Researcher: What is the target, and where does the binder sit?

Modeller: It is a bacterial mRNA interferase, and a nanobody is modelled against a surface of strands, loops and a short helical stretch. Structures and binding effects here are all model predictions, so experiments might show something different.

Researcher: The target sequence is: MLTLNHGEVWLANLNPGRGTEPGKTRPVLIVQSQALLDAGHPSTLVLPLTTKLIEDAEPLRLRLPAQDQLEQVSDVLVDQLRAVDNRRLIGQALATCDAEFMRRVYAALCEVMDVPNVA

The starting nanobody is: EVQLLESGGGLVQPGGSLRLSCAASGRTDGIIIMAWFRQAPGKERELVSEILINGFKDYADSVKGRFTISRDNSKNTLYLQMNSLKPEDTAVYYCNAESARGQIFNNYWGQGTLVTVSS

This is the structural model for those sequences.
Amino acid sequence: MLTLNHGEVWLANLNPGRGTEPGKTRPVLIVQSQALLDAGHPSTLVLPLTTKLIEDAEPLRLRLPAQDQLEQVSDVLVDQLRAVDNRRLIGQALATCDAEFMRRVYAALCEVMDVPNVA
Amino acid sequence: EVQLLESGGGLVQPGGSLRLSCAASGRTDGIIIMAWFRQAPGKERELVSEILINGFKDYADSVKGRFTISRDNSKNTLYLQMNSLKPEDTAVYYCNAESARGQIFNNYWGQGTLVTVSS
């Protein structure tokens, strides 16, 4: 059984099985509530990361510095929120984002989804 | 670098069985996913089945219940047991592996092995 925590970055194999090409494995940031993760929900809400960086792209992208086992600077793709089957999360957490970065993630998500930010 | 060599193809009657093998050599310790693809004459290559390093297996709908993917890690060999073969399964079958080194991901392909299912 995987132990998944909110704010962790994991490798995920993103939907490789439905086409003419191999799927893509990449890091993803877990944004699912800890209550759902602790309850063993079989899928997890994530934001993918890319090392193909684009400057000045907030709120669509947030720059995440290299840290822990995440060895390259990445952009978090805020507009690509998706669910992944937990069985496609590979290995263990590469990094854990701090609370300040996660607050920026939530503000960006609210903006791209047109959800009022609550105080 | 990873080299993949398929074997086990051949001519078989409908309803018959074949077992394909794919021997991996080179820098195999980074492999996180292995898969079988197939390409029938005049068609695009399609995913048949895949196995992730965590043991998760997935199959194309057209082969579920008839094909079984497995991997022998001690021999670095991927297998595809193909039962209840149909003429529609006629194709060149390709082995594919995805490796990870940090955040660098590479895909490797074998040369293919021909499977012909005909009465």

Numbering runs sequentially along each chain, with no antibody scheme. Mutations are all in the nanobody, and each round builds on the baseline, the best design so far.

Is the variant with Ile33Leu, Asp58Tyr, Glu98Ser and Gln103Met predicted to be the better binder?

Modeller: No, predicted far worse, with no reliable placement. In the baseline, Asp58 forms a salt bridge with target Arg88, Glu98 hydrogen-bonds to target Thr25, and Gln103 to target Glu71, Gln72 and Ser74. Losing these polar partners plausibly contributes.

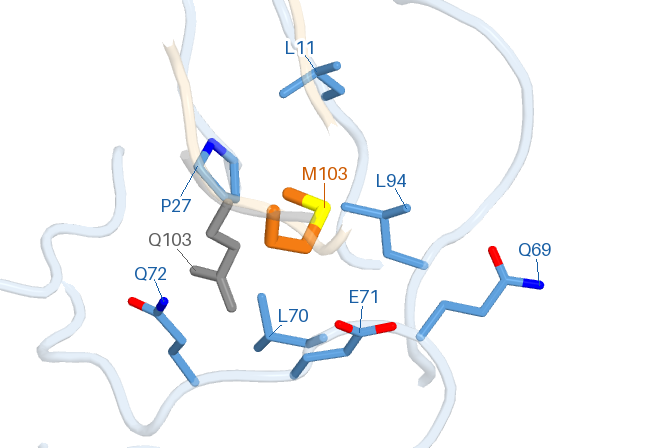
Gln103Met near target Pro27, Leu70 and Gln72, with the old side chain gray, the new orange and target residues blue. The close-ups each come from a single predicted structure, whose polar contacts are dashed; a bond that most other predictions lack is treated as absent in the text.

Researcher: Do Ile33Asp, Leu52Thr, Phe56Ala and Asn107Ala leave less affinity than the baseline has?

Modeller: Yes, far less is predicted, and the pose is uncertain. Ile33 originally rests against target Asn13, while Leu52 and Phe56 flank target Arg88. Smaller or charged replacements probably strip away useful nonpolar surface.

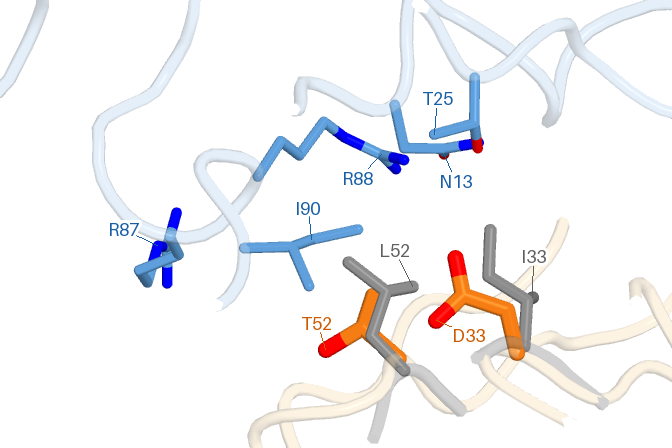
Ile33Asp and Leu52Thr, overlaid on the earlier pose, near target Asn13, Arg88 and Ile90.

Researcher: Suppose Glu50Trp, Tyr59Asp, Asn96Ser and Phe105Thr are introduced. What happens to binding?

Modeller: It is predicted to weaken. Trp50 lies against target Pro16 and Arg88, but the salt bridges from binder positions 50 and 58 to Arg88 disappear, a likely cost. Ser96 and Thr105 only graze the target, and position 59 has no lasting contact either way.

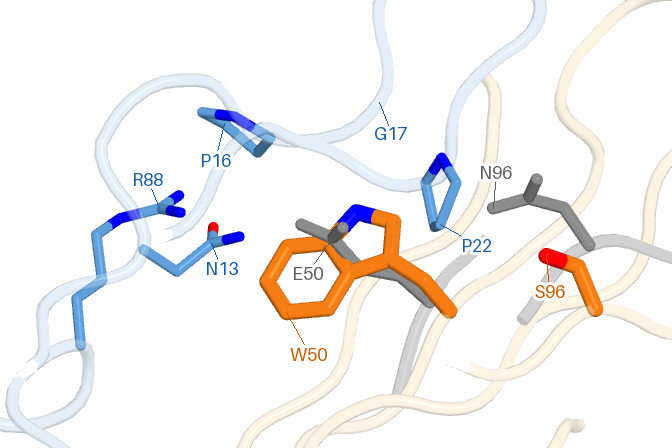
Glu50Trp and Asn96Ser near target Pro16, Pro22 and Arg88.

Researcher: With Asn54Ile, Phe56Lys, Phe105Trp and Asn107Pro, is the nanobody expected to keep, gain or lose binding?

Modeller: It is expected to lose a great deal, and no dependable pose emerges. Isoleucine cannot reproduce Asn54's hydrogen bond to the target Arg87 backbone. Lys56 would bring positive charge beside target Arg87 and Arg88, and proline may distort CDR3.

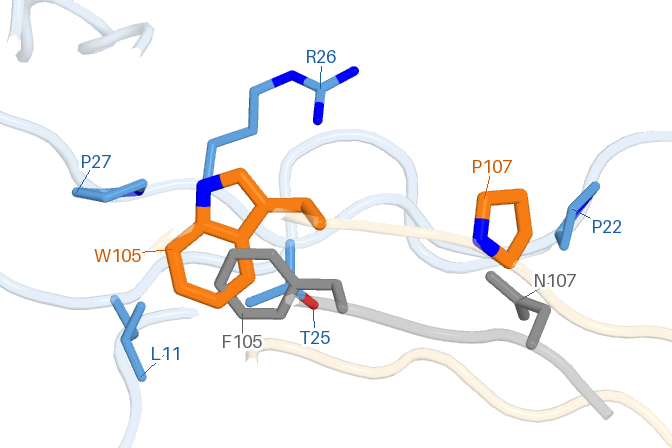
Phe105Trp and Asn107Pro near target Leu11, Pro22 and Thr25.

Researcher: Is the Leu52Phe, Ile104Phe variant predicted to bind better?

Modeller: No, predicted far worse. Phe52 adds contact with target Asn13, and Phe104 settles against target Glu71 and Gln72. However, binder Gln103 loses target Pro27 and its hydrogen bond to Ser74. The rings may shift the fit, though the contacts hardly explain so large a drop.

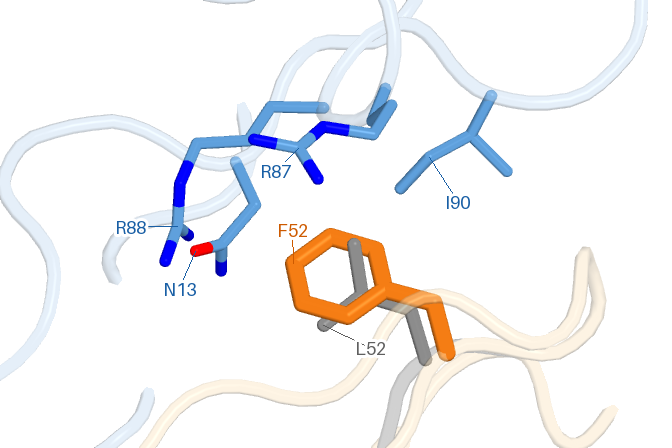
Leu52Phe near target Asn13, Arg88 and Ile90.

Researcher: Does the Gly102Asn, Phe105Arg variant retain less affinity?

Modeller: Yes, much less by prediction, without a trustworthy pose. Phe105 lies against target Leu11, Thr25 and Arg26, a spot that may suit a positive charge poorly. Gly102 only brushes target Glu71, but its flexibility could matter.

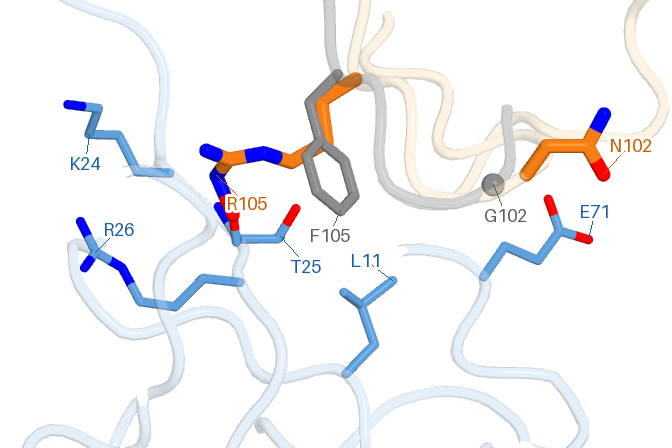
Phe105Arg and Gly102Asn near target Leu11, Arg26 and Glu71.

Researcher: Suppose we take Ile104Thr and Asn107Ala. What follows?

Modeller: Predicted binding weakens. Ile104's light touch on target Gln72 and Asn107's contact with target Pro22 both vanish, presumably because the smaller side chains fall short.

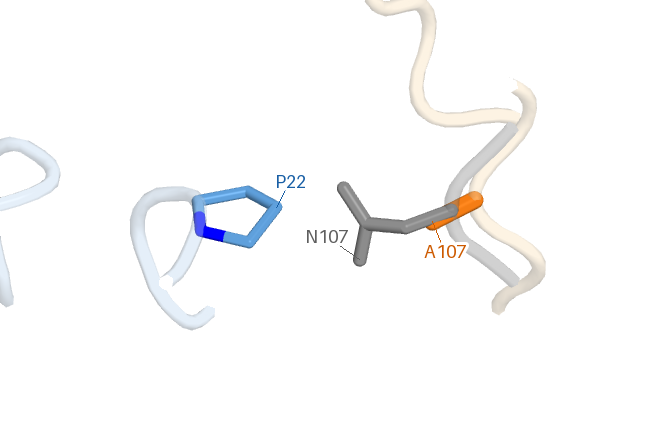
Asn107Ala near target Pro22.

Researcher: Should Ile33Thr with Phe56Trp keep, gain or lose binding?

Modeller: The prediction is a loss. Trp56 still covers target Arg87 and Arg88, but Thr33 only skims target Asn13 and Thr25, and binder Leu52 moves from Arg88 to Asn13. Either mutation could be loosening the fit.

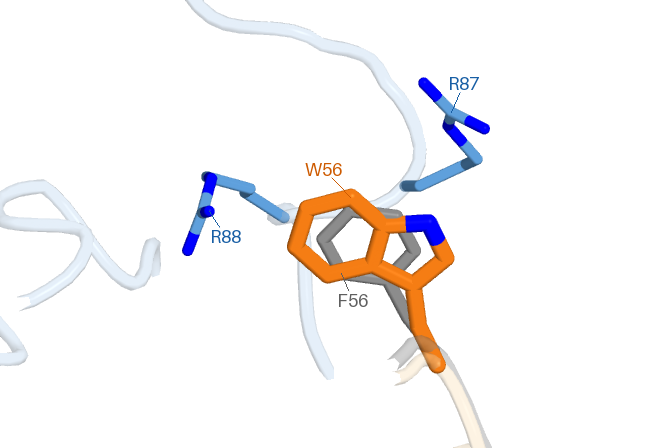
Phe56Trp beside target Arg87 and Arg88.

Researcher: Do Glu50Thr, Phe56Leu, Glu98His and Gly102Glu make a better predicted binder?

Modeller: No, a far worse one, whose position is unresolved. Target Arg88 would lose both an acidic partner and its aromatic neighbour, and histidine may not reproduce Glu98's hydrogen bonding to target Thr25.

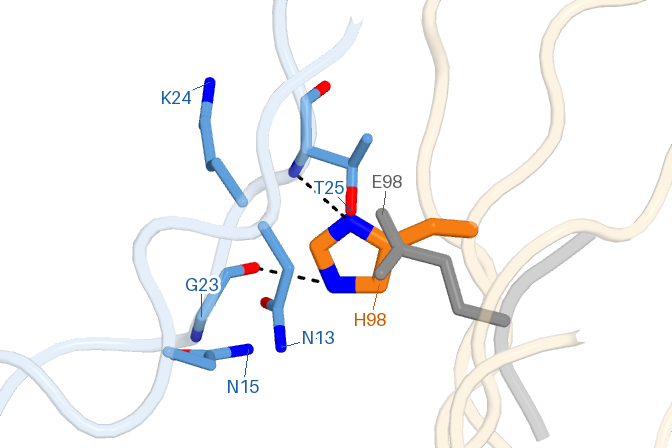
Glu98His near target Asn13 and Thr25.

Researcher: Does the Phe105Val, Asn107Glu variant hold less affinity than the baseline?

Modeller: No, it is predicted to hold more, and it becomes the baseline. Val105 keeps target Leu11 and Thr25 but releases Arg26, while Glu107 just grazes target Pro22 and Gly23. Binder Ile32 shifts from Thr25 to target Ile90, and binder Glu98 loses its bond to the Thr25 backbone. Compact valine may seat more easily, but the contacts don't clearly explain the gain.

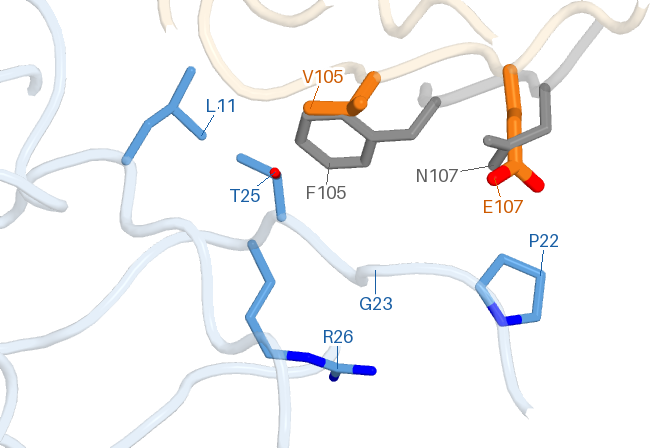
Phe105Val and Asn107Glu near target Leu11, Pro22 and Thr25.

Researcher: Suppose Leu52Phe, Asn54Ser, Glu98Gln and Ile104Phe are added. What happens?

Modeller: Predicted binding improves, and all four carry forward into the baseline. Phe52 spans target Asn13, Arg88 and Ile90, and Phe104 lies along target Glu71 and Gln72. Gln98 keeps the hydrogen bond to target Thr25, while Ser54 gives up the one to Arg87. The same phenylalanines fared badly in round five, so their effect appears to depend on the surrounding mutations.

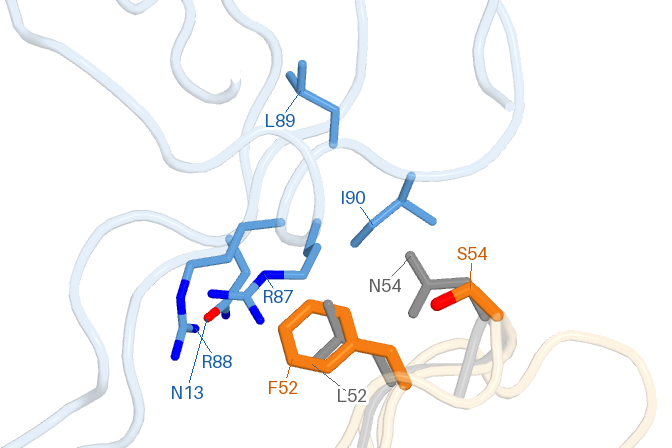
Leu52Phe and Asn54Ser near target Asn13, Arg87, Arg88 and Ile90.

Researcher: Is the Phe56Trp, Gln103Tyr variant expected to keep, gain or lose binding?

Modeller: It is expected to lose heavily. Trp56 preserves the arginine contacts, and Tyr103 reaches target Pro27 and hydrogen-bonds to the Thr51 backbone. But Gln103's bonds to the target Glu71 and Gln72 backbone go, as does binder Phe104's contact with Glu71. Glutamine's amide, both a donor and an acceptor, probably suits that loop better.

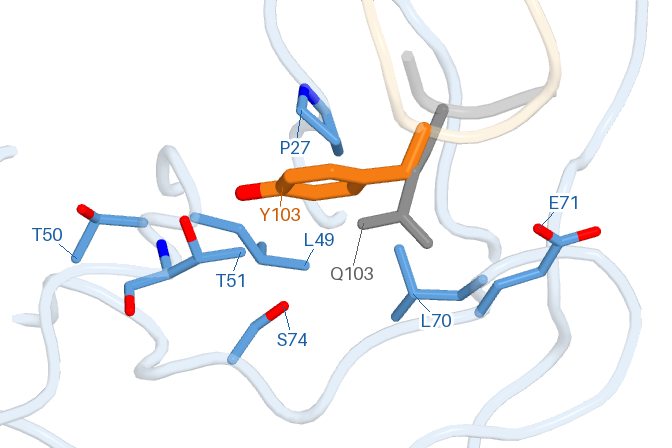
Gln103Tyr near target Pro27, Thr51 and Leu70.

Researcher: Is Ile32Leu with Phe52Leu predicted to be better?

Modeller: No, far worse in the prediction. Leu32 still meets target Ile90, but Leu52 keeps only target Arg88, losing Asn13 and Ile90. That suggests the ring matters in this baseline, though the change at 32 may contribute.

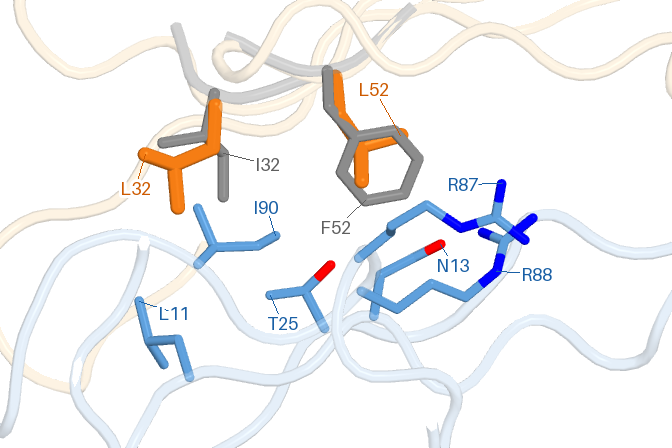
Phe52Leu and Ile32Leu near target Asn13, Arg88 and Ile90.

Researcher: Do Phe104Asn and Glu107Leu leave less affinity?

Modeller: No, predicted affinity is about the same, and the baseline stays. Asn104 loses target Glu71 and only brushes Gln72, which binder Gln103 now lies against. Leu107 meets target Pro22 as glutamate does. These positions seem tolerant, unless the effects cancel.

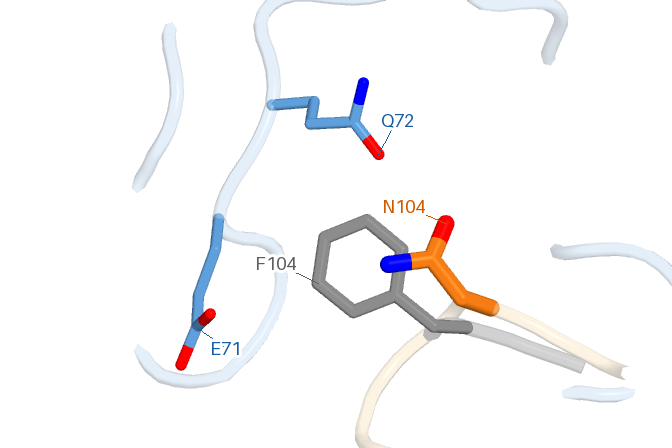
Phe104Asn near target Glu71 and Gln72.

Researcher: Suppose Phe56Leu and Phe104Arg go in. What becomes of binding?

Modeller: It is predicted to fall sharply. Leu56 keeps target Arg87 but loses Arg88, and Arg104 finds no stable partner, even with target Glu71 nearby. Since position 104 has just tolerated losing its ring, I suspect position 56, though the new charge could also hurt.

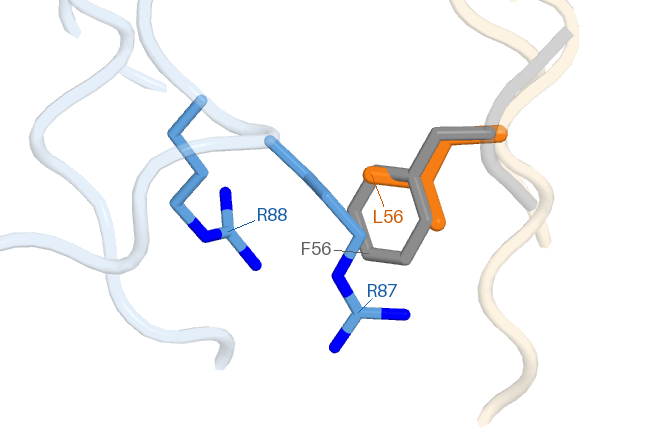
Phe56Leu beside target Arg87 and Arg88.

Researcher: Would Ile33Met, Glu50Thr, Phe52Trp and Asp58Phe keep, gain or lose binding?

Modeller: They are predicted to lose much of it, leaving no credible pose. The acids that pair with target Arg88 are gone, and the larger residues at 33 and 52 may crowd target Asn13 and Ile90.

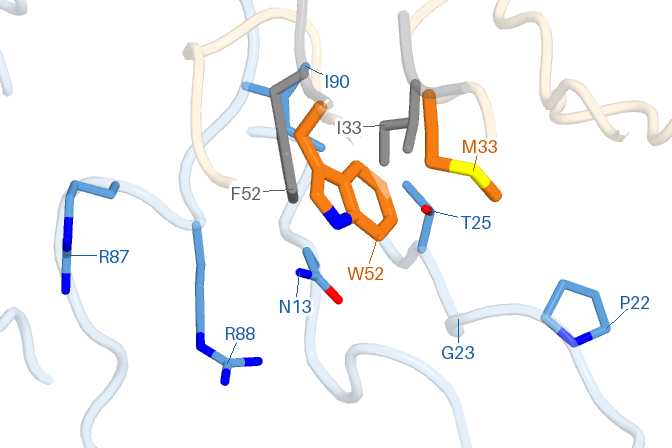
Phe52Trp and Ile33Met near target Asn13, Arg88 and Ile90.

Researcher: Is the Phe56Val, Asn96Tyr variant predicted to be the better binder?

Modeller: No, predicted worse. Tyr96 makes fuller contact with target Pro22 as binder Glu107 loses it, and binder Arg101 gains a salt bridge with target Glu71. Yet Val56, like leucine, no longer reaches target Arg88, which may outweigh those gains.

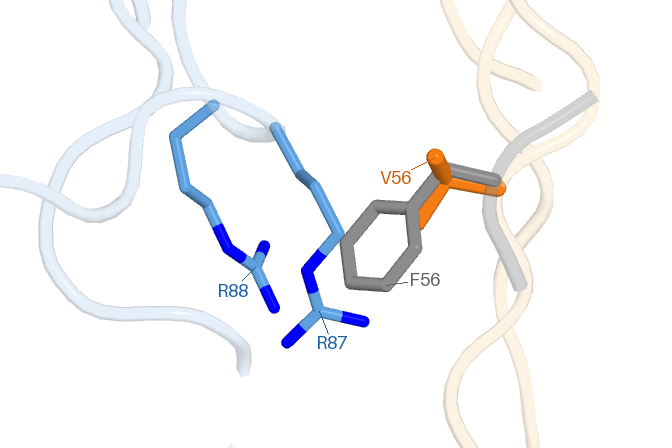
Phe56Val beside target Arg87 and Arg88.

Researcher: Which design is best overall?

Modeller: The one from round eleven, carrying Leu52Phe, Asn54Ser, Glu98Gln, Ile104Phe, Phe105Val and Asn107Glu. It is predicted to bind far better than the start, with a confidently modelled interface.

Its sequence is: EVQLLESGGGLVQPGGSLRLSCAASGRTDGIIIMAWFRQAPGKERELVSEIFISGFKDYADSVKGRFTISRDNSKNTLYLQMNSLKPEDTAVYYCNAQSARGQFVNEYWGQGTLVTVSS

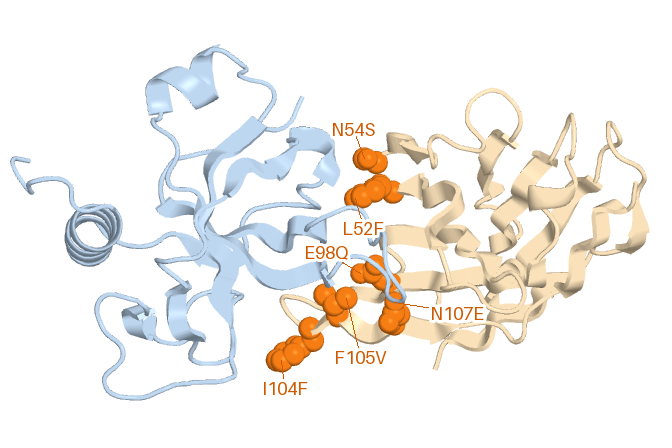
The final complex, with the target pale blue, the binder pale orange and side chains changed from the start as orange spheres.

Researcher: What does this target want from a binder?

Modeller: The predictions favor surrounding target Arg88 with acids at binder positions 50 and 58 and phenylalanine at 56, whose flat ring suits arginine's broad side chain. In the final background they also favor Phe52, with Ile32 and Ile33, over the target's Asn13 and Ile90 patch.

In CDR3, they favor Gln98 hydrogen-bonding to target Thr25, Gln103 bonding to the target Glu71 and Gln72 backbone, and compact, nonpolar Val105 against target Leu11. Binder framework residues Phe37 and Trp109 cover target Pro22. Positions 104 and 107 look more permissive, though shrinking both together fares worse.

They disfavor removing the acids, replacing Phe56 or Gln103, and adding positive charge at 56, 104 or 105. Every mutation came with others, so these preferences are inferences from combinations.